Q: A phenylalanine sits in a loop of the target, a Runella nucleotidyltransferase family protein, within reach of both the second and third helices of a 73-residue minibinder.

Target: MNESIIQFFLSVCQKLDDLKLPYMLTGSAAMNYYSVIRTTQDLDIVLELREEELEDFLRAFPNHYFHEPSIVTEIKLKGMFNLIDFSTGYKIDFILRKNSEYAKTAFIRRWLSEDFGAPVWVISLEDLLLAKLLWIQQIYSDRQANDIQQLITADTIDREYLQFWINKLNINTYTIKL

Starting binder: MLSRSELRRVVEKMIAAVKSSDDPHKDKVLEFLEKLLEKVDDGSNPEVIVRILKAIFENFFGDSDAFRDFMRN

Folding the sequences together gives this model.
């Protein structure tokens, strides 16, 4: 990420912390954090946000565009909505944390990184792998499979944890060697 | 890079497209597009303007693949 998108991202994270809203960085930006080199301006954040917290959340982002008519529905459905910063044009996709046992486990396992120049909550490497594996169940992609192959080579991976959820979620790993 | 007049034309095109829709929430989107038009007239960075326009297009029309064709015409 270039410096201006990093500053935008950090400002959003600070606002979430001030509101005491739990979150974690995921997606392509988390992929880049773990040293799989891929150009991205996609910022994806898993967020815990209740309907009663929405008004204060929106008030914290006065110079931002939201498609407000859909947000209450997305909160209820554990879907997603985005924020566009009107001064830069950068976008964040907020993914509402699902209520499944797995989604709760992955969210608890998020960790606080100091590597962005400020504290940022980040998805674990194992849960980023599982997220990518779940995505390819819907639409298989050579690009996503290659990303998984790059990430799986890390020595620090808890392979028992990974295998447990592969089995429990009935994930088809295709030809990917885990 | 798009010129200021080309950017203005594309933003006005989006305003017209939103006005002609049946979406009951279009007034809020039109408000943001008018602000975006002000940014064009103030000489704001063309990359910022295109980025915002793309995001509004995708949220309102739901078709990210169509945005490129929208910008081209």
């Amino acid at each position: 990420m270039n410096e201006s998108i990093i500053q935008f991202f950090l400002s959003v994270c600070q606002k979430l912390d001030d509101l005491k809203l739990p979150y974690m960085l995921t997606g392509s930006a988390a992929m880049n954090y773990y040293s799989v080199i891929r150009t991205t301006q996609d910022l994806d954040i898993v967020l815990e946000l209740r309907e009663e917290e929405l008004e204060d959340f929106l008030r914290a982002f006065p110079n931002h565009y939201f498609h407000e008519p859909s947000i209450v529905t997305e909160i209820k459905l554990k879907g997603m909505f985005n924020l566009i910063d009107f001064s830069t044009g950068y976008k964040i996709d907020f993914i509402l944390r699902k209520n499944s046992e797995y989604a709760k486990t992955a969210f608890i396992r998020r960790w606080l990184s100091e590597d962005f120049g400020a504290p940022v909550w980040v998805i674990s490497l194992e849960d980023l792998l599982l997220a990518k594996l779940l995505w390819i169940q819907q639409i298989y992609s050579d690009r996503q499979a290659n990303d998984i192959q790059q990430l799986i080579t890390a020595d620090t991976i808890d392979r028992e944890y990974l295998q447990f959820w592969i089995n429990k979620l009935n994930i088809n790993t295709y030809t990917i060697k885990l | 890079m798009l010129s200021r007049s080309e950017l203005r034309r594309v933003v006005e095109k989006m305003i017209a497209a939103v006005k002609s829709s049946d979406d009951p929430h279009k007034d809020k989107v039109l408000e943001f597009l008018e602000k975006l038009l002000e940014k064009v007239d103030d000489g704001s960075n063309p990359e910022v303007i295109v980025r915002i326009l793309k995001a509004i297009f995708e949220n309102f029309f739901g078709d990210s693949d169509a945005f490129r064709d929208f910008m081209r015409n």

What kind of evidence do we have?

A: All structures and outcomes here come from prediction, not measurement, so real binding may differ.

Q: Binder F32, in helix 2, rests against target H64, Y65 and that phenylalanine, F86. Is the F32M mutant predicted to bind more poorly?

A: No, predicted binding is comparable, so the starting design remains the current lead. M32 loses H64 but keeps Y65 and F86, suggesting that a flexible hydrophobic chain can stand in for the ring.

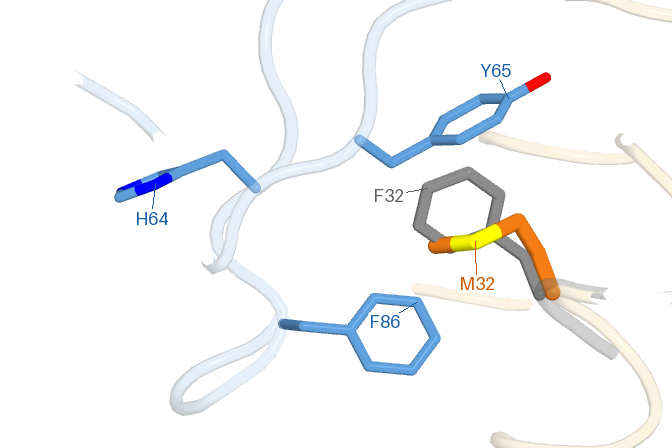
F32M beside target H64, Y65 and F86, with the old side chain gray, the new one orange and target residues blue. Each close-up shows one of several predicted models, with close polar atoms joined by dashes; a bond that most other predictions lack is treated as absent in the text.

Q: In binder helix 3, R51 hydrogen-bonds to the target's T88 backbone and touches G89, while A55 meets I84. Does R51W with A55L improve affinity?

A: No, predicted affinity drops. The mutant has no reliable pose to inspect. Losing arginine's hydrogen bond or adding bulk could be responsible.

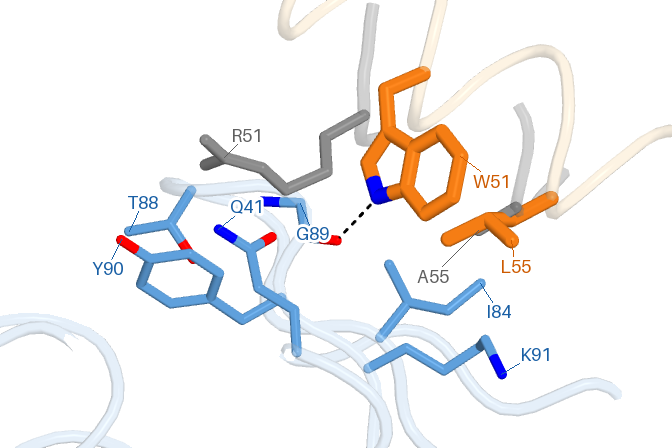
R51W and A55L near target I84, T88 and G89.

Q: R51's neighbour I52 lies against target F86 and G89. R51T with I52M: keep or toss?

A: Toss; modelled binding worsens. The placement is again uncertain. Threonine may lack arginine's reach, though methionine could also contribute.

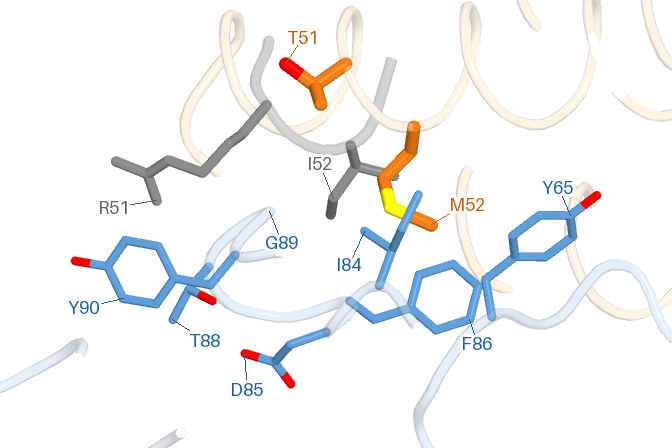
R51T and I52M near target F86, T88 and G89.

Q: Binder L36 shares target F86 with F32. What's the verdict on F32L with L36F?

A: Unfavourable, with weaker predicted binding and no trustworthy pose. Moving the ring one helical turn along may spoil the fit around F86.

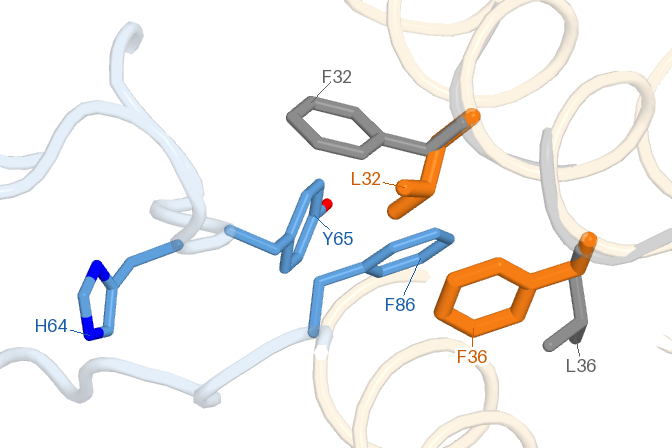
F32L and L36F laid onto the earlier design's pose, beside target H64, Y65 and F86.

Q: Binder H25, in helix 2, touches target P69, while N45, in a loop, makes no lasting contact. Does H25Y with N45D improve binding?

A: Yes, in the prediction, and this becomes the current lead. Y25 lies along target H67, E68 and P69 and hydrogen-bonds to the F66 backbone, although binder N59 loses H67. The larger ring plausibly helps, but D45, still without steady contact, could act indirectly.

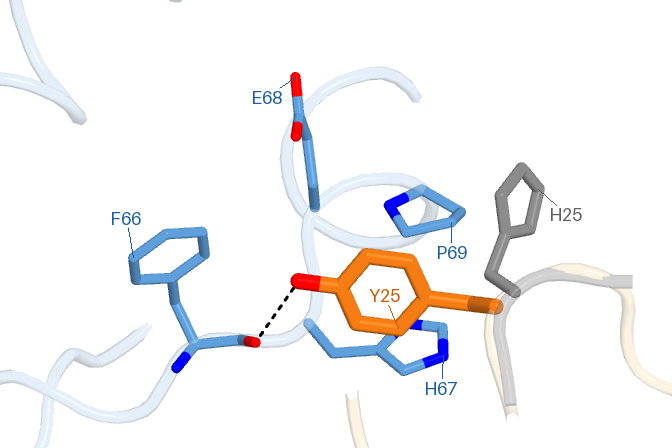
H25Y beside target F66, H67, E68 and P69, with the old binder laid onto the new pose.

Q: Binder F32 covers target H64, Y65 and F86, and L36 now only grazes F86. Does F32K with L36F bind more poorly than the current lead?

A: Yes, predicted binding is far weaker, with no dependable pose. A charge probably suits this aromatic patch badly, though L36F may share the blame.

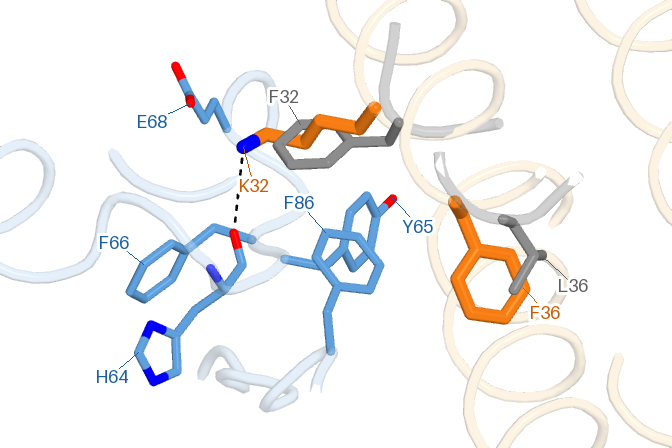
F32K and L36F near target H64, Y65 and F86.

Q: Binder Y25 has its bond to the target's F66 backbone, and I56, in helix 3, touches Y65. Does Y25F with I56L raise affinity?

A: No, computed affinity is steady, and the lead stays. F25 retains only P69, L56 still meets Y65, and binder V29 gains contact with Y65. The tyrosine's hydrogen bond seems dispensable, unless the other changes compensate.

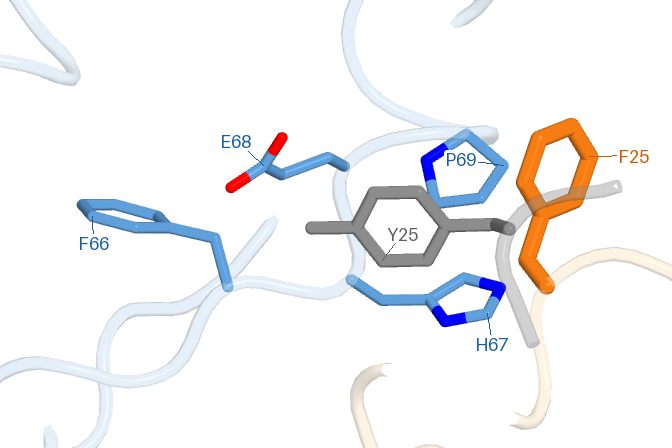
Y25F beside target F66, H67, E68 and P69.

Q: Binder V29, in helix 2, brushes target Y65 and H67, while R51 bonds to the T88 backbone. V29Y with R51Q: keep or toss?

A: Toss; predicted binding worsens. Y29 meets H67, Q51 bonds to the G89 backbone, and binder K28 forms a salt bridge with E68. However, Y25 loses its hold on F66, H67 and E68, so the new ring may be displacing it. Losing arginine may also cost something.

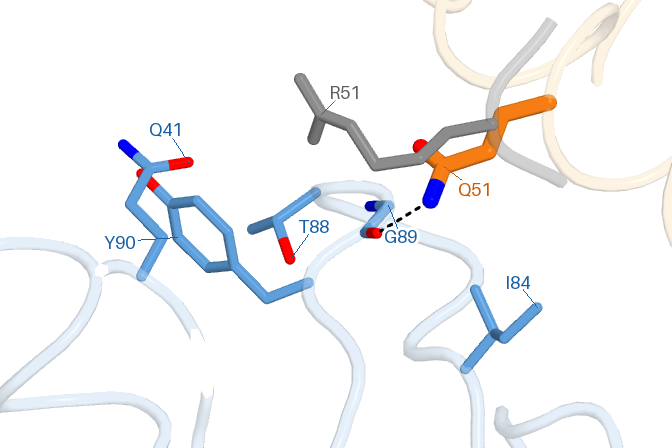
R51Q near target Q41, T88 and G89.

Q: Binder K39, in helix 2, touches target F86 and bonds to its backbone, with F32 still on the aromatic patch. What's the verdict on F32W with K39L?

A: Favourable: modelled binding improves, making this the current lead. W32 keeps H64, Y65 and F86 and extends to N63, while L39 only skims F86. Binder I56 gains F86 as K35 loses it, and N59 shifts from Y65 to H67. Tryptophan's broader surface is the likelier cause, though neither substitution is tested alone.

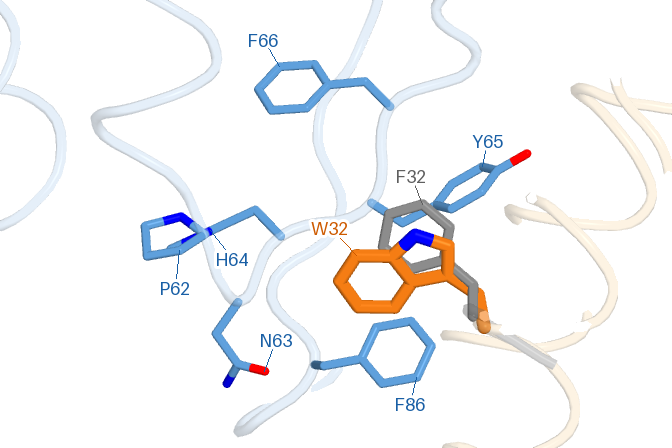
F32W beside target N63, H64, Y65 and F86.

Q: Binder R51 now hydrogen-bonds to target Q41 and the T88 backbone and touches G89 and Y90; I52 meets F86 and G89. Does R51L with I52M improve binding?

A: No, predicted binding gets worse. L51 touches only I84, and M52 lies against Y65, I84 and F86. Hydrophobic contact apparently cannot replace arginine's long polar reach, although I52M is not cleared.

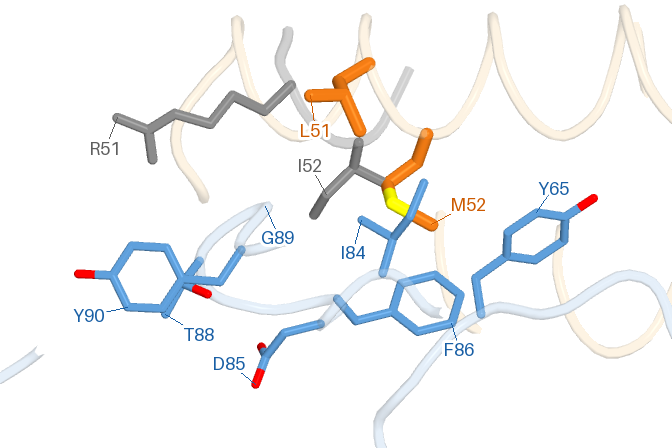
R51L and I52M near target Y65, I84, F86 and T88.

Q: Binder N59, in helix 3, touches target H67 and hydrogen-bonds to N82, while V29 grazes Y65. Is V29A with N59S a poorer binder than the current lead?

A: Yes, it is predicted to be far poorer. A29 still grazes Y65, and S59 only brushes Y65, H67 and S70, losing the N82 bond. Binder D23 gains a bond to H67, but serine may be too short to secure this spot, and alanine may loosen the binder's own packing.

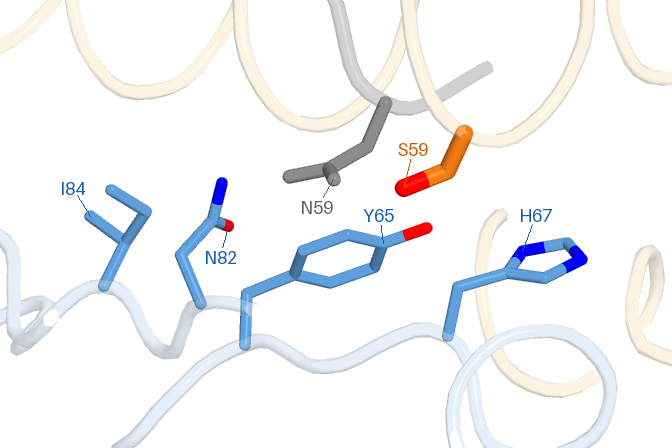
N59S near target Y65, H67 and N82.

Q: From the same contacts, does V29I with N59Y improve affinity?

A: No, predicted affinity drops sharply. No convincing pose emerges, so crowding by tyrosine near target H67 and N82 is only a guess.

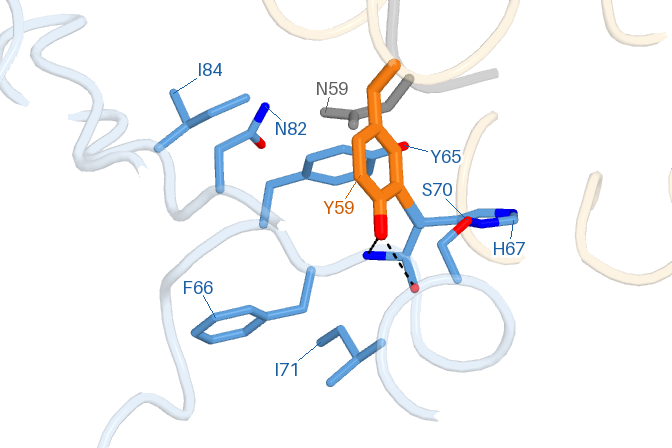
N59Y near target Y65, H67 and N82.

Q: Binder I56 touches target Y65 and F86, one turn from N59 and its bond to N82. I56V with N59E: keep or toss?

A: Toss; computed binding is much worse. E59 keeps an N82 bond but leaves H67, and V56 gives up both aromatics, just skimming I84. Binder E58 gains a salt bridge with K91. Lost hydrophobic contact, an overlong glutamate, or both could explain the decline.

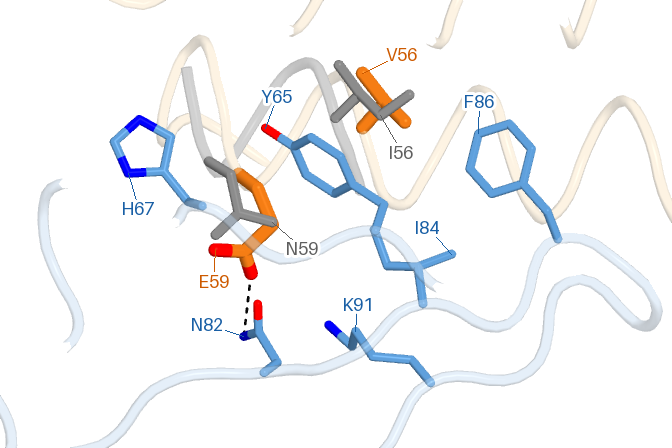
I56V and N59E near target Y65, H67, N82 and F86.

Q: Binder N59 still meets target H67 and N82. What's the verdict on N59D alone?

A: Favourable: predicted binding improves, and this is the current lead. D59 keeps H67 and trades the N82 bond for one to Y65. W32 leaves N63 and bonds to the F66 backbone, while Y25 moves its backbone bond from F66 to E68. Aspartate probably succeeds by keeping asparagine's size while better accepting a hydrogen bond from the tyrosine hydroxyl.

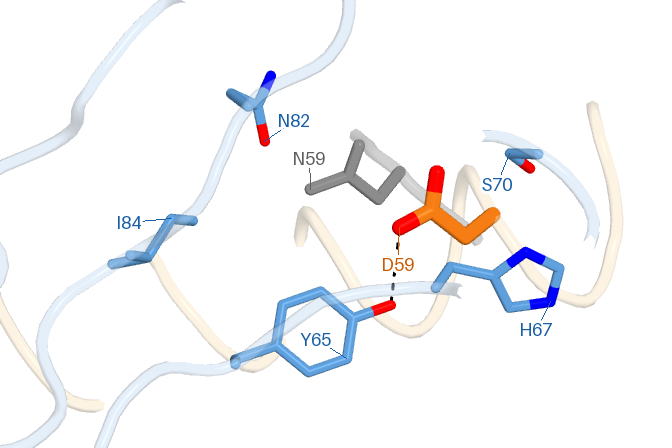
N59D beside target Y65, H67 and N82.

Q: Binder A55 now touches target Y65. Does A55Y improve binding?

A: No, it makes modelled binding worse, and the lead stays. Y55 reaches Y65, I84 and K91, so the contacts alone do not explain the loss. A large ring may keep helix 3 from seating closely.

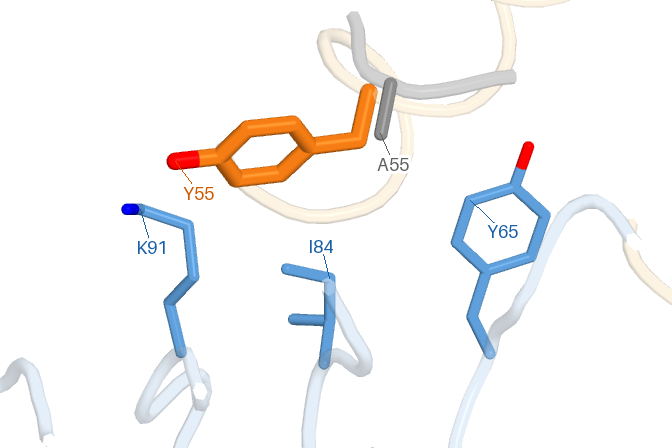
A55Y beside target Y65, I84 and K91.

Q: Which design comes out best overall?

A: The one carrying H25Y, F32W, K39L, N45D and N59D. It is predicted to bind far better than the starting design, with a confidently modelled interface.

Final binder: MLSRSELRRVVEKMIAAVKSSDDPYKDKVLEWLEKLLELVDDGSDPEVIVRILKAIFEDFFGDSDAFRDFMRN

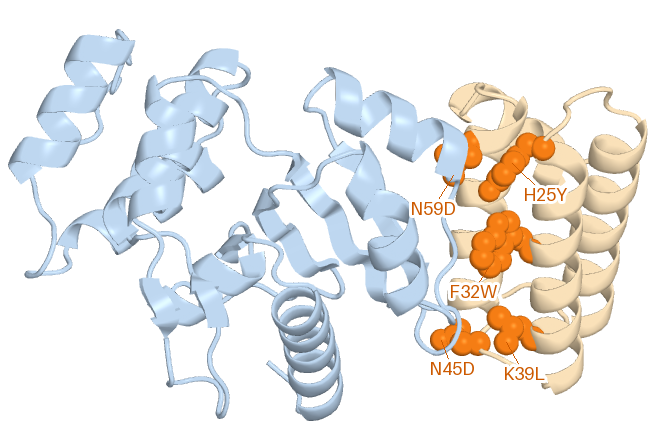
The final complex, with the target pale blue, the binder pale orange and side chains that differ from the start as orange spheres.

Q: What does this target want from a binder?

A: The predictions favor hydrophobic cover for target Y65 and F86, with polar contacts around the edges. Binder position 32 suits a large nonpolar surface, with tryptophan in the best design and methionine matching phenylalanine. I52 and I56 complete that cover, and leucine appears tolerated at 56. Position 25 suits tyrosine, or perhaps phenylalanine, against target P69.

At the edges, the predictions favor a short acid at binder position 59, bonding to Y65, and arginine at 51, which in the final model forms a salt bridge with target D42 and bonds to the G89 backbone. Position 55 is best kept small.

They disfavor replacing R51, putting lysine at 32 or phenylalanine at 36, shortening 56 to valine, changing V29, and using serine, tyrosine or glutamate at 59. Those warnings all come from paired substitutions, so the firmest lessons are aspartate at 59 and no bulky ring at 55.